Reading a nanobody interface, one side chain at a time

Near the C-terminus of a glutaredoxin domain-containing protein from Methanomicrobiales, a helix carries a serine that the starting nanobody met in two ways, with a hydrogen bond to its backbone and a leucine resting against it. That protein was the target for this ranked series of nanobody variants. All structures and outcomes here are computed predictions, and none was tested experimentally.

The target sequence: MPKGPQLIVYTLEHCPNCELLKGFLKKSGLKYSERDLSSAESLTELRINGVFVNEAPVLQKKDDFFTSADLFPSGKMDEGHLAKLISGD

The starting nanobody: QLQLVESGGGLVQAGGSMRLSCAASRNIYIGYMGWHRQAPGKQRELVAKIVLGVIFYADSVKGRFTISRDNTKNTVYLQMNSLKVEDTAVYYCAAKALWEDGAYWGQGTQVTVSS

Residues are numbered sequentially along each chain, not by an antibody scheme. In the starting model, the binder's CDR2 loop laid Val51, Leu52, Val54 and Phe56 along the target helix that holds Ala83 and that serine, Ser87. From CDR3, Lys96 and Leu98 met Ser87, while Trp99 reached the target's Pro5, Leu7, Lys61 and Lys62. Each round made one replacement in the best design so far and was judged against it.

With Tyr32His in place, the binder appeared to match the starting design in predicted binding. The tyrosine, in CDR1, had leaned on the target's terminal Asp89, whereas the smaller histidine only grazed Asp89 and Ser87. The tyrosine's contact was therefore probably worth little. The starting design stayed.

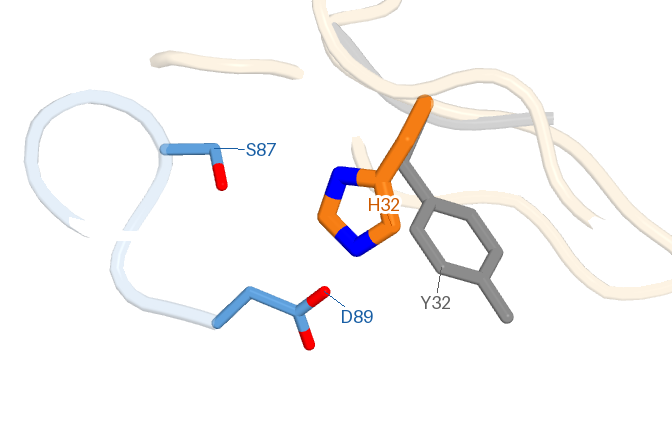
Tyr32His, with the old side chain in gray, the new one in orange, and the target's Ser87 and Asp89 in blue. Here and below, any dashes link polar atoms that lie close in one sampled model; some don't hold up in repeat predictions, and the text doesn't count them.

Predicted binding after Tyr29His, also in CDR1, was improved. Neither residue made steady contact with the target, and elsewhere the binder's Leu98 lost its contact with the target's Ser87, so the contacts do not explain the gain. His29 was carried forward.

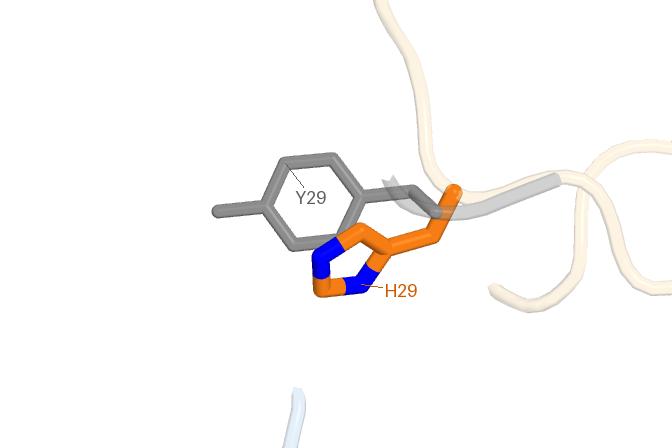
Tyr29His, with no target residue close enough to be drawn.

Val51Ser was a probable impairment in the model. This CDR2 valine had rested against the target's Ala83, and serine instead formed hydrogen bonds to the Ala83 backbone and to Ser87. A hydroxyl must give up water to make such bonds, so they may not have repaid the loss of a snug nonpolar contact. Val51 was kept.

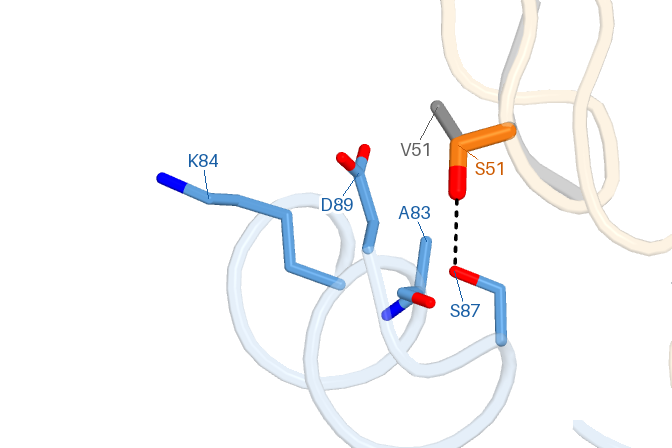
Val51Ser beside the target's Ala83, Lys84, Ser87 and Asp89.

When Phe56Tyr was applied, binding was predicted to weaken sharply. The CDR2 phenylalanine had lain against the target's Gly80 and Lys84, where glycine's lack of a side chain lets a ring approach the helix closely. The tyrosine variant could not be placed reliably on the target. Its added hydroxyl may have lacked room or a partner, and Phe56 stayed.

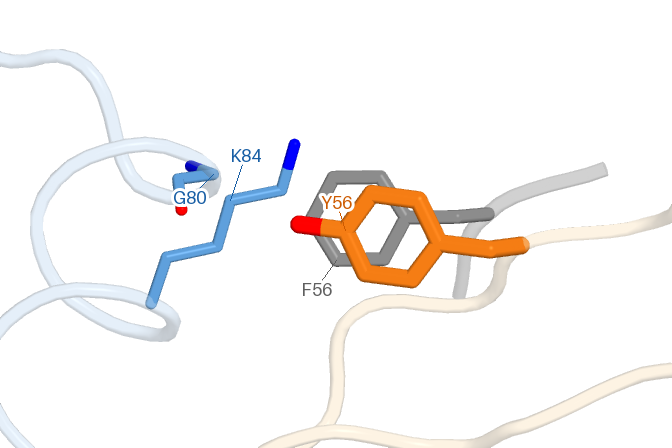
Phe56Tyr with the target's Gly80 and Lys84.

Checked in silico, Trp99Phe looked like a wash. The CDR3 tryptophan had covered the target's Pro5, Gln6, Leu7, Lys61 and Lys62, with a backbone hydrogen bond to Lys62, and phenylalanine kept all but the Pro5 contact. Nearby, the binder's Lys96 gained a bond to the target's Gly88 backbone, and its Leu98 settled against the target's Leu30 and Ser87, while its Leu52 left Leu30. A smaller aromatic seemed adequate but offered no advantage, so Trp99 remained.

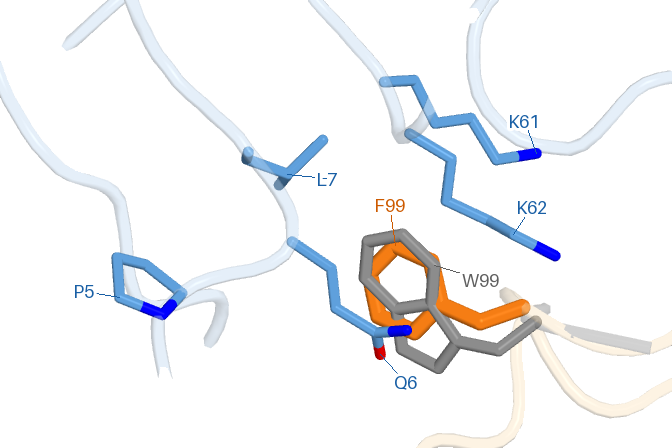
Trp99Phe among the target's Pro5, Gln6, Leu7, Lys61 and Lys62.

With Gly31Asn in place, the modelled binder appeared level with the best design so far. This CDR1 position only brushed the target's Ser87, before and after, which suggests a tolerant spot at the rim. The binder's Leu52 picked up contacts with the target's Phe24 and Ser28, to no clear benefit. Gly31 was retained.

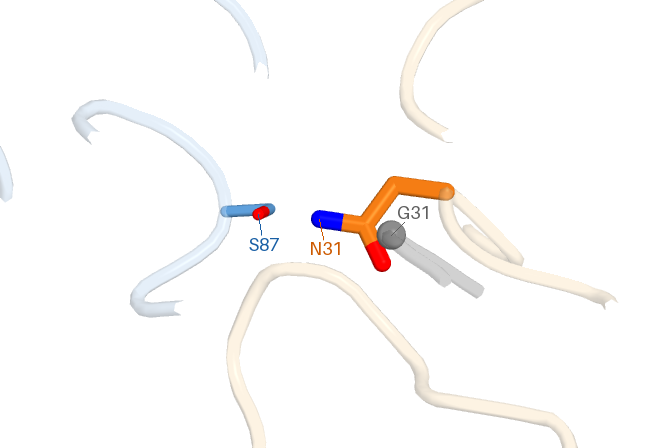
Gly31Asn near the target's Ser87.

Computed binding after Lys96Gln was reduced. The CDR3 lysine had donated a hydrogen bond to the backbone of the target's Ser87, a residue that glutamine scarcely reached. Glutamine can donate hydrogen bonds too, but it is shorter and uncharged, so reach or charge probably mattered. Lys96 stayed.

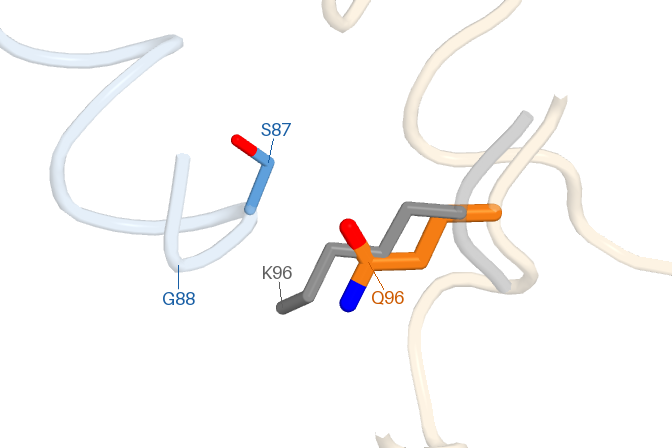
Lys96Gln with the target's Ser87 and Gly88.

Val54Tyr was, by prediction, a large impairment. The CDR2 valine had touched the target's Glu79 and Ala83. Tyrosine kept both, added Phe24 and Gly80, and formed a hydrogen bond to Glu79, so the contacts alone do not account for the result. Fitting so large a ring may have strained the loop, and the replacement was dropped.

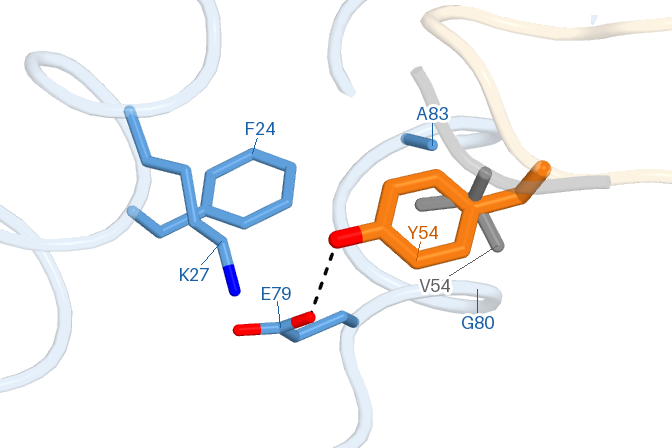
Val54Tyr among the target's Phe24, Lys27, Glu79, Gly80 and Ala83.

When Lys96Ser was applied, the hold on the target was expected to weaken greatly. Lysine had bonded to the backbone of the target's Ser87, while the serine variant gave no dependable binding geometry. Together with the glutamine round, this suggested a need for a long, positive side chain, which suits the exposed carbonyls at a helix end. Lysine again stayed.

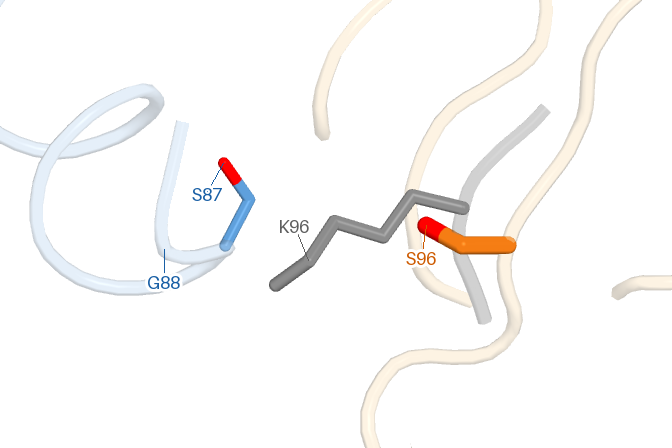
Lys96Ser with the target's Ser87 and Gly88.

Checked in silico, Val51Tyr looked like a severe downgrade. Valine had fitted against the target's Ala83, but with tyrosine the model found no convincing arrangement of the complex. A bulky ring this close to the helix probably left too little room for the rest of CDR2 to seat. Val51 was kept.

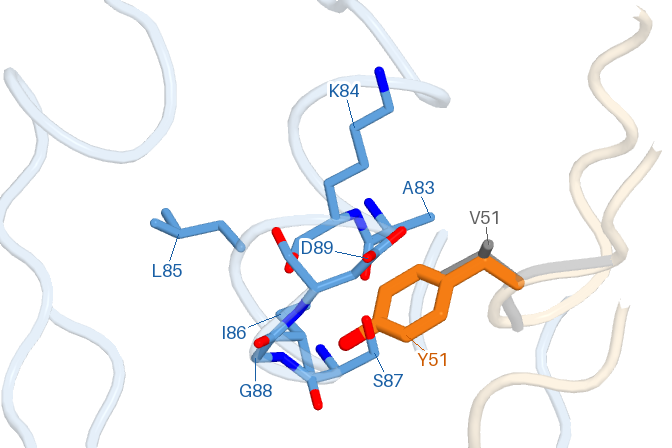
Val51Tyr laid onto the earlier design's pose, with the target's residues from Ala83 to Asp89.

With Leu52Tyr in place, the binder was predicted to fall far short of the best design so far. The CDR2 leucine had nestled among the target's Leu30, Ala83, Ile86 and Ser87, with a backbone hydrogen bond to Ser28. Tyrosine kept most of this but lost Ala83, and the binder's Tyr32 came away from the target's Asp89. A flat ring with a polar tip seemed a poor fit for this largely nonpolar patch, and Leu52 remained.

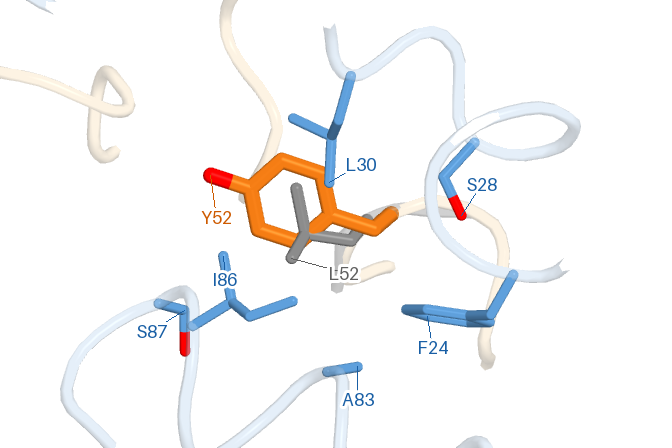
Leu52Tyr among the target's Phe24, Ser28, Leu30, Ala83, Ile86 and Ser87.

Modelled binding after Leu98Phe was improved. By this round, the CDR3 leucine's only steady contact was a backbone hydrogen bond to the target's Lys61. Phenylalanine preserved it and spread across the target's Leu7, Leu30, Lys61, Ile86 and Ser87, while the binder's Leu52 gained the target's Phe24. The larger ring apparently filled hydrophobic space that leucine had left open. Phe98 joined His29 in the best design so far.

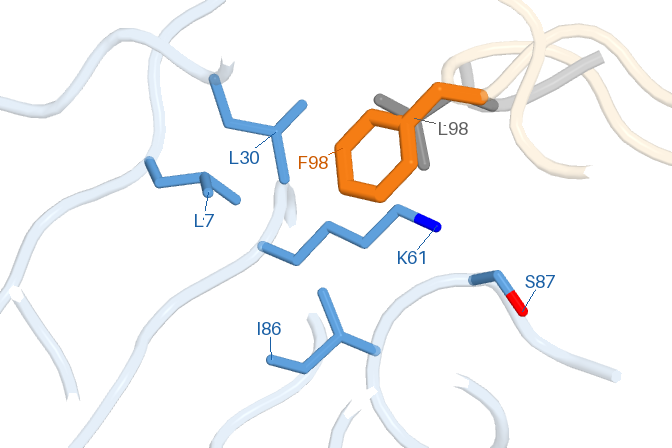
Leu98Phe among the target's Leu7, Leu30, Lys61, Ile86 and Ser87.

Phe56His came out of the calculation as a major impairment. Where phenylalanine had covered the target's Gly80 and Lys84, histidine made no lasting contact. Both a larger and a smaller polar ring had now fared badly here, pointing to a preference for a wholly nonpolar one. Phe56 stayed.

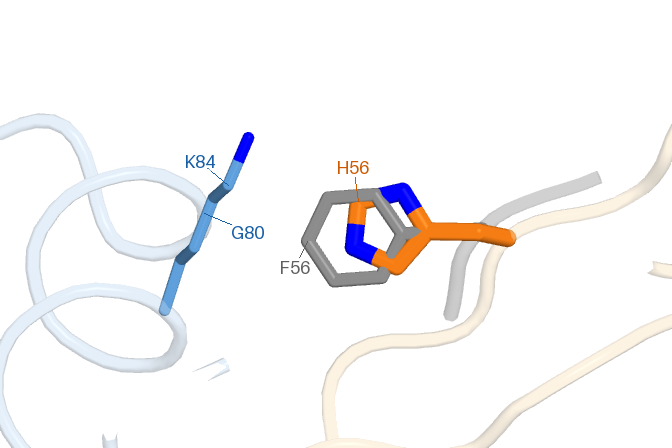
Phe56His with the target's Gly80 and Lys84.

When Val51Phe was applied, binding was predicted to weaken steeply. Valine's close fit against the target's Ala83 gave way to a complex that could not be modelled with confidence. Since phenylalanine lacks tyrosine's hydroxyl, bulk was the likely problem for both rings, while the serine result suggested that being small was not enough. Val51 remained.

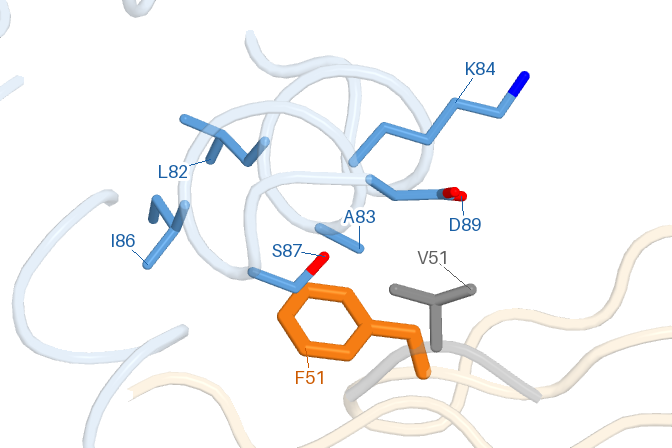
Val51Phe laid onto the earlier design's pose, with the target's Leu82, Ala83, Lys84, Ile86, Ser87 and Asp89.

With Tyr32Asp in place, the binder appeared in the model to outbind the best design so far. Tyrosine's contact with the target's Asp89 was exchanged for a hydrogen bond to Ser87. Elsewhere in CDR1, Ile30 took over a contact with the target's Leu30 that His29 had by then acquired. Histidine at position 32 had made no such bond and brought no gain, albeit in an earlier design, so the bond plausibly helped, perhaps along with the shift in the loop. Asp32 was carried forward.

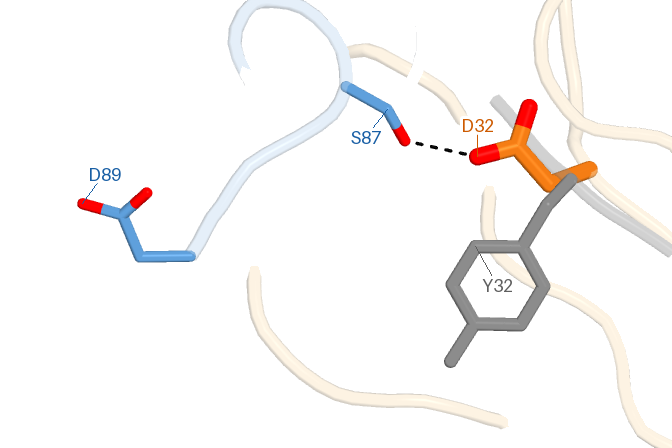
Tyr32Asp with the target's Ser87 and Asp89.

Predicted binding after Leu52Gln was greatly reduced. Leucine had been surrounded by the target's Phe24, Leu30, Ala83, Ile86 and Ser87, and the glutamine variant had no trustworthy placement. The two side chains are similar in size, so the cost of burying a polar amide is a reasonable explanation. Leu52 was kept.

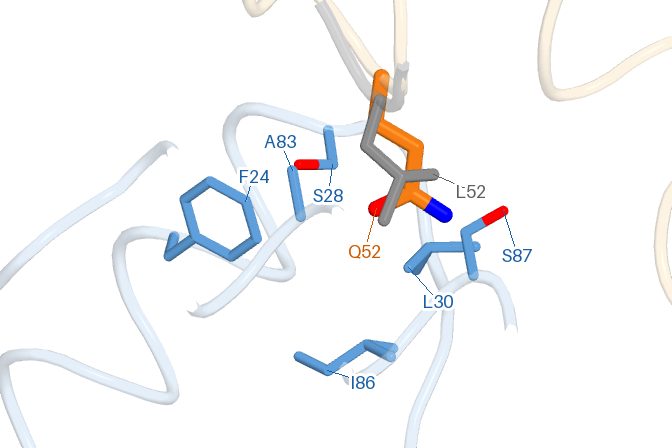
Leu52Gln laid onto the earlier design's pose, with the target's Phe24, Ser28, Leu30, Ala83, Ile86 and Ser87.

The best design overall was Tyr29His/Tyr32Asp/Leu98Phe. It ranked far above the start in predicted binding, and its interface was modelled with confidence.

Its sequence: QLQLVESGGGLVQAGGSMRLSCAASRNIHIGDMGWHRQAPGKQRELVAKIVLGVIFYADSVKGRFTISRDNTKNTVYLQMNSLKVEDTAVYYCAAKAFWEDGAYWGQGTQVTVSS

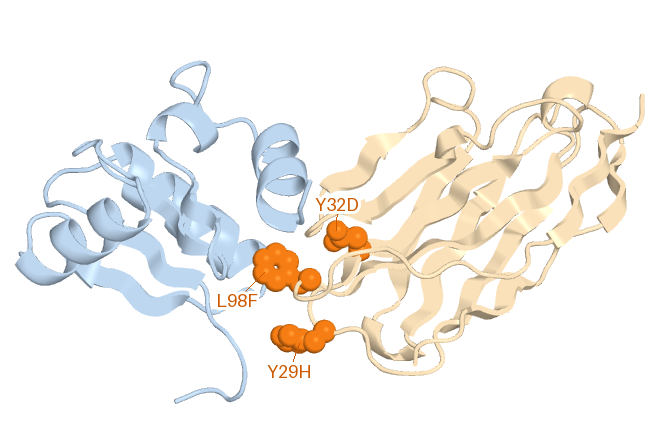
The whole final complex, with the target in pale blue, the binder in pale orange, and the side chains that differ from the start as orange spheres.

Against this target, the predictions favored a closely fitted, nonpolar CDR2. That meant compact valines at binder positions 51 and 54 beside the target's Ala83, leucine at 52 among its Phe24, Leu30 and Ile86, and phenylalanine at 56 over its Gly80 and Lys84. In CDR3 they favored phenylalanine at 98, reaching the target's Leu7, Leu30 and Ile86, and accepted either tryptophan or phenylalanine at 99.

The favored polar side chains converged on the target's Ser87: aspartate at binder position 32, and lysine at 96 despite the like charge of the target's Lys61 nearby. Histidine was preferred at 29 for no evident reason, and 31 accepted glycine or asparagine. The changes to avoid, by these predictions, were aromatic rings at 51, 52 or 54, added polarity at 51, 52 or 56, and shorter, neutral side chains at 96.